Side-chain swaps in a minibinder for a FeoA-like domain

The target is a ferrous iron transporter FeoA-like domain-containing protein from an unclassified Alkalinema.

Target sequence: MTDLLYPLKQLKVGERAVIAKLHQANDYTHRKLKTLGLTLGKTITLEQGFPRYIIRLGQNRIPLSAELLAVVSVRITNRPS

Starting binder: MPTLAELERRVNNPRYRRFARRLTRALLRGDERRFRRIAREFARAYDRLFGGDGGDVEPLSPADRRADVAAFLRYARRLARAYRRAR

Predicted structure:
Amino acid sequence: MTDLLYPLKQLKVGERAVIAKLHQANDYTHRKLKTLGLTLGKTITLEQGFPRYIIRLGQNRIPLSAELLAVVSVRITNRPS
Amino acid sequence: MPTLAELERRVNNPRYRRFARRLTRALLRGDERRFRRIAREFARAYDRLFGGDGGDVEPLSPADRRADVAAFLRYARRLARAYRRAR
Repeated sequence: MTDLLYPLKQLKVGERAVIAKLHQANDYTHRKLKTLGLTLGKTITLEQGFPRYIIRLGQNRIPLSAELLAVVSVRITNRPS
Repeated sequence: MPTLAELERRVNNPRYRRFARRLTRALLRGDERRFRRIAREFARAYDRLFGGDGGDVEPLSPADRRADVAAFLRYARRLARAYRRAR
């Protein structure tokens, strides 16, 4: 069975998700993601979508630029049936 | 053209909703001085959170913070227009 991947920008506030794919981007963008801890298998929650996407990773809140937002796809884990 | 309900659903952070209500009220009264005061309050709160002083929050560049504040003020103007149409 194939798991559905969603672009991070489609996540709704309050949804929890696992980072499942990091798309191709320049070295700076990938290094930035790694420095922020946004790696495969990490669980995040979307806290805000406007005026800025802000995700929660553990105790940290991470505002995302449009470039970072475009690189990340997730598997949503807390959607009711 | 977004409806009032669609616009109100965009913001679910209680503090931002409170700022939006205050900004919208000032716009509906034509009180430009009050609008600008509340806008500065929002900008300062935003800078405090994302300018490097906010403990558990990764900072945003000054340009990104300015862009976000501008987007929020534009949103408040759209809310005010939607409220006028609903009267």

Every structure and outcome here is a computer's prediction, not a laboratory measurement.

Q: Binder Phe50, in helix 3, packs against target Ile54 and Pro63. Does F50L leave predicted binding better or worse?

A: Better, and this design becomes the reference. Leu50 touches target Arg52 and Ile54, and its backbone hydrogen-bonds to Arg61. The smaller hydrophobic side chain may let the helix settle differently.

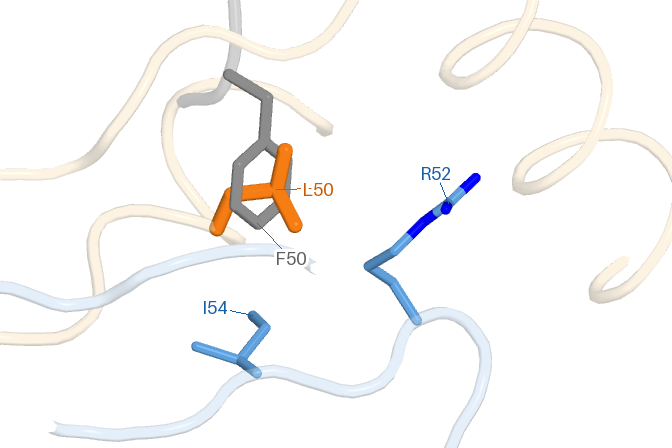
F50L near target Arg52 and Ile54, with the old side chain gray, the new one orange and target residues blue. The close-ups each come from a single predicted structure, whose polar contacts are dashed; the description keeps to bonds found in a majority of the models.

Q: Binder Leu50 contacts target Arg52, Ile54 and Arg61, while binder Met1, Thr24 and Asp53 make no lasting contact. Does M1G/T24V/L50F/D53E reduce predicted affinity?

A: No, it seems steady, and the reference stays. Phe50 returns to target Ile54 and Pro63, and the other new residues stay clear. Leucine's advantage may be modest or offset by the accompanying swaps.

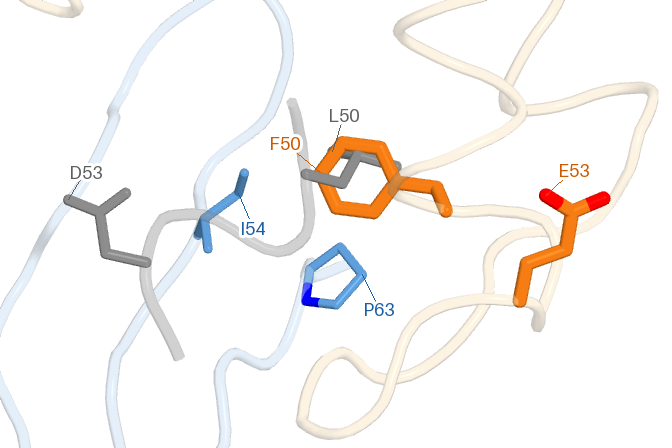
L50F and D53E near target Ile54 and Pro63.

Q: Could you tell me whether P62A, at a helix 4 position with no stable target contact, improves predicted affinity?

A: No, it holds steady, so the swap is dropped. Ala62 also stays off the target. A backbone hydrogen bond from binder Asp56 to target Gln59 disappears, apparently at little cost.

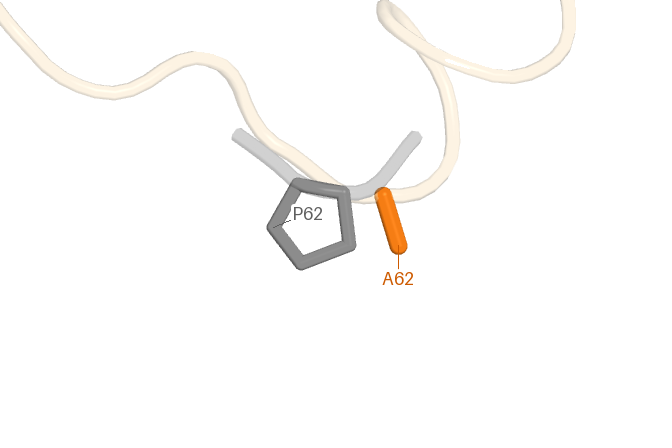
P62A, with no target residue close enough to draw.

Q: Binder Met1, Ile38, Leu49 and Asp53 all lack steady target contacts. Is predicted binding better or worse with M1G/I38V/L49E/D53E?

A: Better, and all four swaps join F50L in the new reference. Glu49, in helix 3, forms a salt bridge with target Arg61, while binder Leu50 moves from target Ile54 to Pro63. Pairing opposite charges is a plausible cause, but no design isolates it.

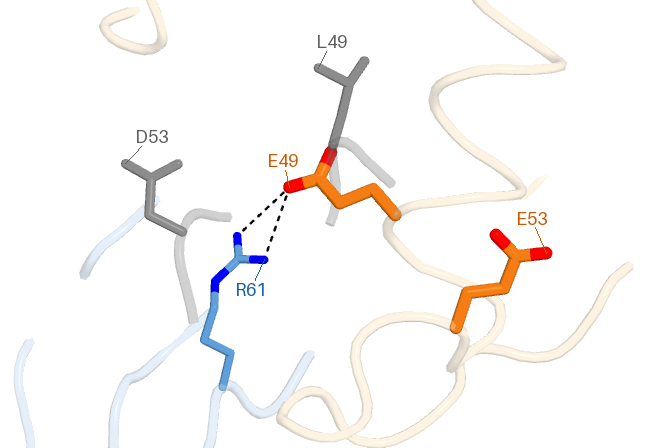
L49E and D53E near target Arg61.

Q: Binder Arg10 and Val11 rest on target Phe50, and binder Asn12 grazes target Val13. Binder Asp68 touches target Pro51 and forms a salt bridge with Arg52. Does R10W/V11L/N12F/D68Q reduce predicted affinity?

A: Yes, sharply, and the reference stands. No reliable binding arrangement emerges. Losing the negative charge or crowding target Phe50 could be responsible, but the effects cannot be separated.

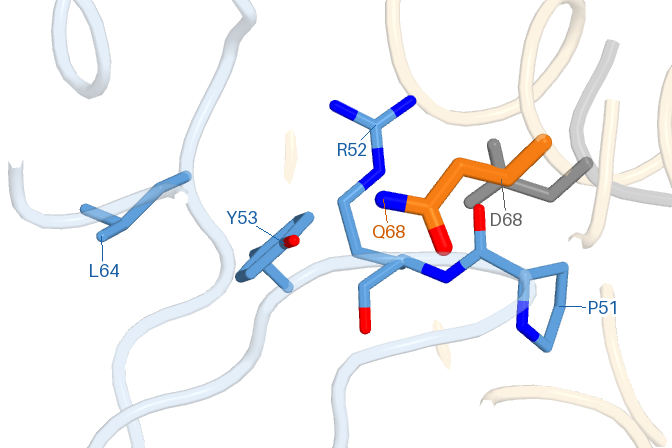
D68Q beside target Pro51, Arg52, Tyr53 and Leu64.

Q: Binder Tyr83, in helix 4, has no regular contact with the target. Does Y83R improve predicted affinity?

A: No, it drops steeply, and the swap is discarded. Arg83 makes no steady contact either, so the interface offers no explanation. Tyrosine may support the binder's own fold.

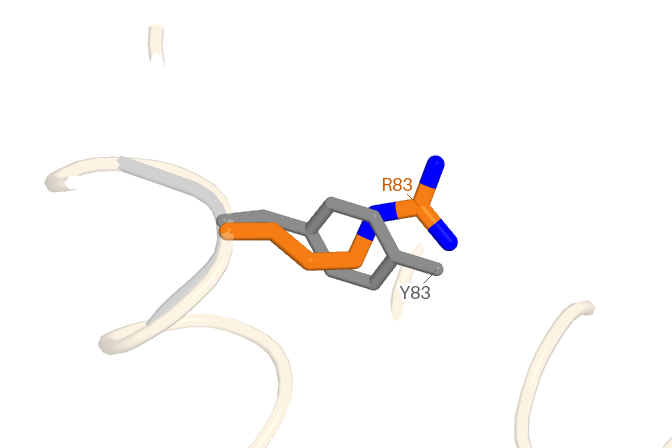
Y83R, with no target residue within drawing range.

Q: Binder Glu49 pairs with target Arg61, binder Leu60 touches target Arg52 and Pro63, and binder Ala71 and Tyr75 meet target Phe50. Does E49F/L60M/A71M/Y75G leave predicted binding better or worse?

A: Far worse, so none is kept. The binder's placement becomes uncertain. The swaps remove an acidic group and an aromatic ring while reshaping other packing, so no single one can be blamed.

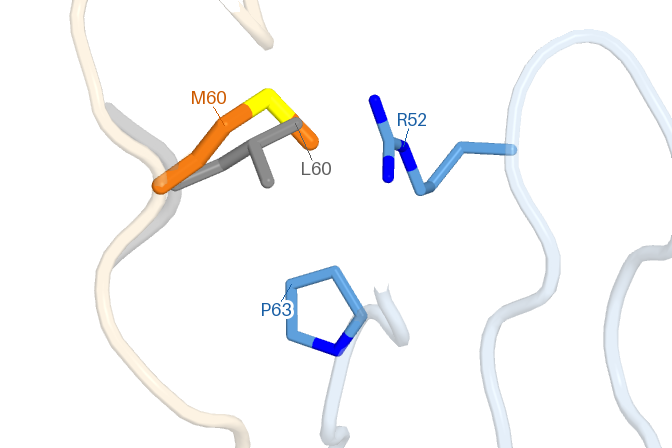
L60M beside target Arg52 and Pro63.

Q: Binder Ala71, in helix 4, sits against target Phe50. Does A71Q alone reduce predicted affinity?

A: Yes, greatly, and alanine stays. Gln71 still touches that ring, but the binder shifts and its Glu49 loses the salt bridge to target Arg61. This spot probably has little room for a longer side chain.

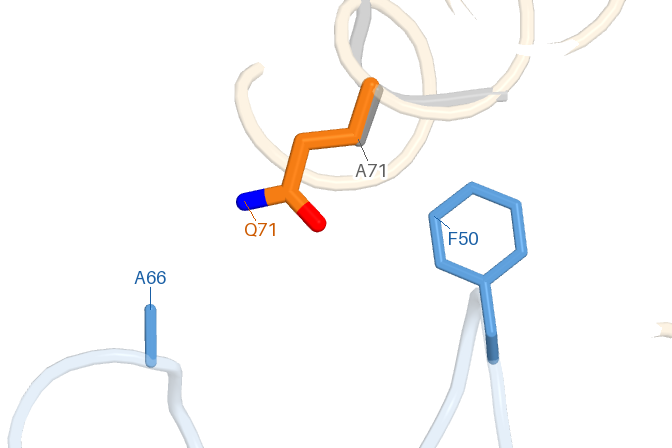
A71Q near target Phe50 and Ala66.

Q: Binder Tyr16, in helix 2, lies against target Pro51. Can you say whether Y16K improves predicted affinity?

A: No, it falls heavily, and tyrosine stays. Lys16 hydrogen-bonds to the backbone of target Phe50, but the binder moves, its Glu49 and Asp56 losing their bonds to target Arg61. Aromatic rings pack well against proline, and flexible lysine is probably a poor substitute.

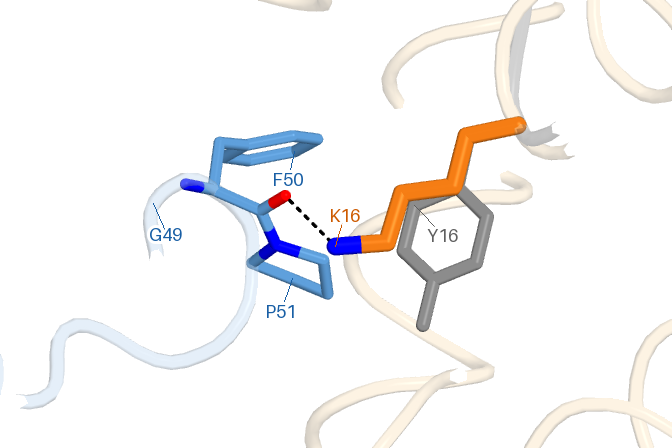
Y16K beside target Gly49, Phe50 and Pro51.

Q: Asn13, in a binder loop, only brushes target Gln48. Is predicted binding better or worse with N13D?

A: Much worse, and the reference is unchanged. Asp13 has no steady contact, and the binder repositions, parting its Glu49 from target Arg61. So faint an original contact hardly explains this; the added charge may disturb the loop.

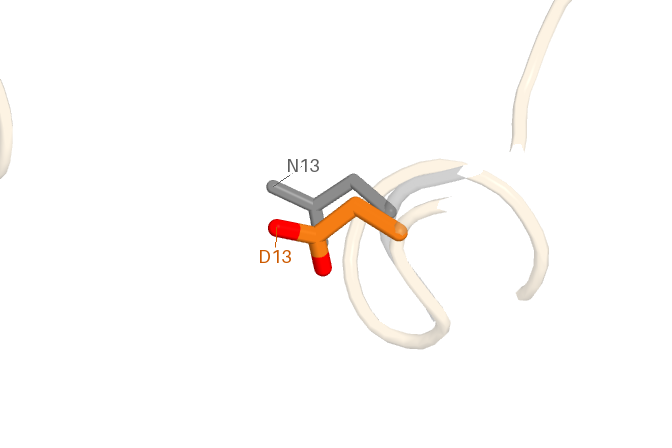
N13D, with no target residue near enough to show.

Q: Binder loop residue Asp56 makes a backbone-to-backbone hydrogen bond with target Arg61. Does D56R reduce predicted affinity?

A: No, it seems steady, and the swap is not adopted. Arg56 keeps that bond and adds one to target Gln59. Charge reversal is probably tolerated because the main chain makes the important contact.

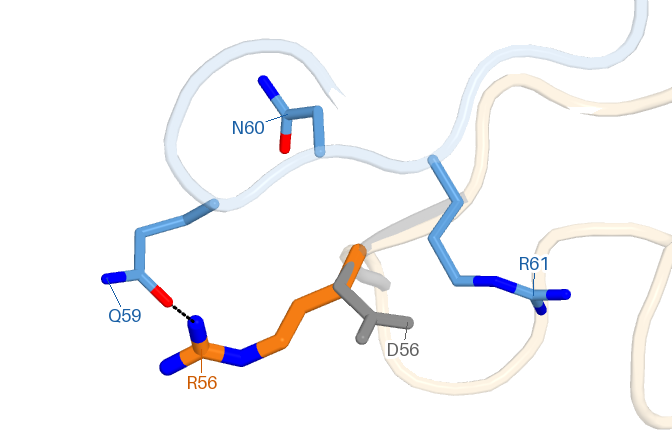
D56R beside target Gln59, Asn60 and Arg61.

Q: Leu60, in the same binder loop, packs against target Arg52 and Pro63. Does L60Q improve predicted affinity?

A: No, it drops sharply, so leucine remains. Gln60 touches and hydrogen-bonds to target Arg52 but leaves Pro63. The binder shifts, and its Glu49 and Asp56 lose their bonds to target Arg61. A polar amide apparently cannot replace leucine's nonpolar fit.

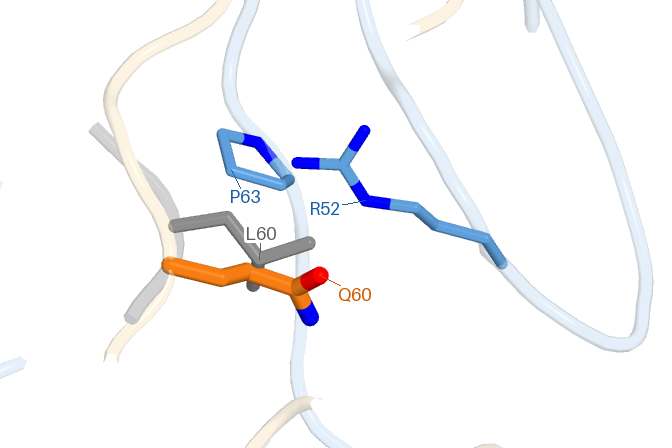
L60Q beside target Arg52 and Pro63.

Q: In the reference, binder Leu50 rests on target Pro63. Does L50V leave predicted binding better or worse?

A: Far worse, and it is set aside. Val50 touches target Arg52 instead, and binder Asp56 and Glu58 lose their backbone bonds to target Arg61. Leucine and phenylalanine can both reach target Pro63, whereas valine may be too short.

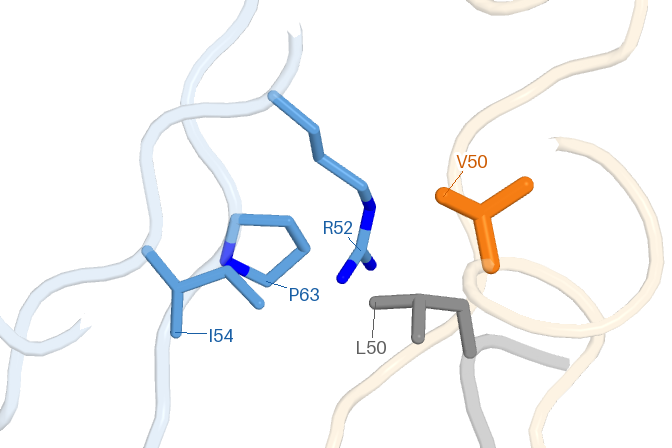
L50V near target Arg52, Ile54 and Pro63.

Q: Binder Asp64, in helix 4, makes only glancing contact with target Arg52. Does D64W reduce predicted affinity?

A: Yes, severely, and aspartate stays. No dependable complex is predicted. Tryptophan may be too bulky here, and it also removes a negative charge near the arginine.

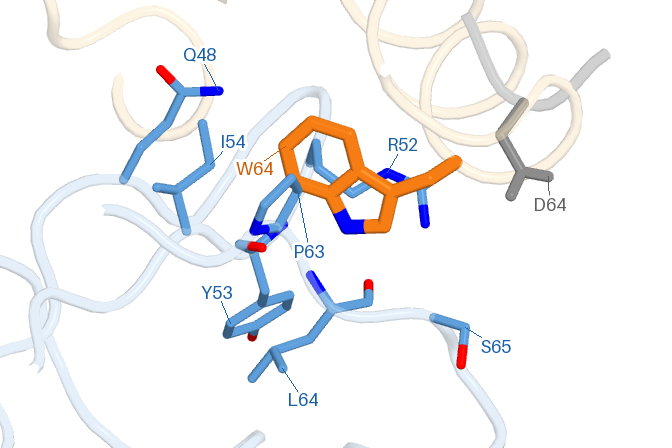
D64W among target residues including Arg52, Ile54 and Pro63.

Q: Binder loop residue Glu58 touches target Leu36 and pairs its backbone with that of target Arg61. Could you tell me whether E58Y improves predicted affinity?

A: No, it is about level, and the reference stands. Tyr58 keeps both interactions. As at binder position 56, the backbone seems to matter more than the charge.

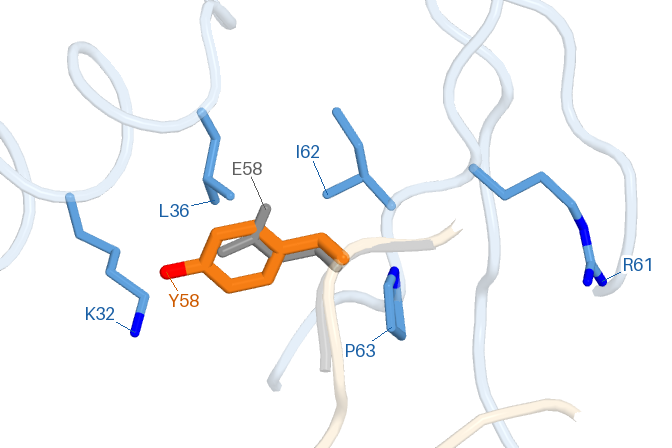
E58Y near target Lys32, Leu36 and Arg61.

Q: Binder Tyr75, in helix 4, packs against target Phe50. Is predicted binding better or worse with Y75W?

A: Much worse, so tyrosine is kept. Trp75 still meets target Phe50, but binder Glu58 loses its contact with target Leu36 and its backbone bond to Arg61. The larger ring may strain the fit elsewhere.

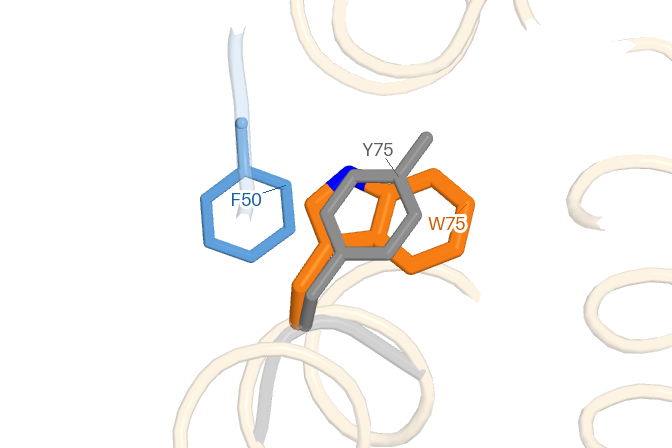
Y75W beside target Phe50.

The best design overall is M1G/I38V/L49E/F50L/D53E, with a confidently modelled interface and better predicted binding than the start.

Final binder: GPTLAELERRVNNPRYRRFARRLTRALLRGDERRFRRVAREFARAYDRELGGEGGDVEPLSPADRRADVAAFLRYARRLARAYRRAR

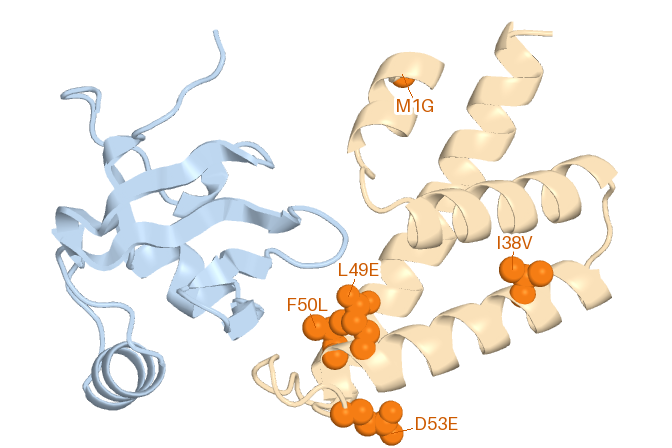
The final complex, with the target pale blue, the binder pale orange and side chains that differ from the start as orange spheres.

Q: What does this target want from a binder?

A: The predictions favor a close fit around target Phe50 and Pro51. Binder Arg10, Val11, small Ala71 and aromatic Tyr75 surround the former, while the rings of binder Tyr16 and Tyr46 meet the latter. Target Pro63 suits nonpolar side chains at binder positions 50, 57 and 60, with leucine favored at 60 and leucine or perhaps phenylalanine at 50.

Acidic binder residues, Glu49 facing target Arg61 and Asp68 facing target Arg52, appear useful, though neither is tested alone. Binder positions 56 and 58 pair with the backbone of target Arg61 and tolerate quite different side chains.

The predictions argue against extra bulk at binder positions 64, 71 and 75, valine at 50, and trading packing for a hydrogen bond at 16 or 60. They also favor keeping binder Asn13 and Tyr83, although these have little or no contact with the target.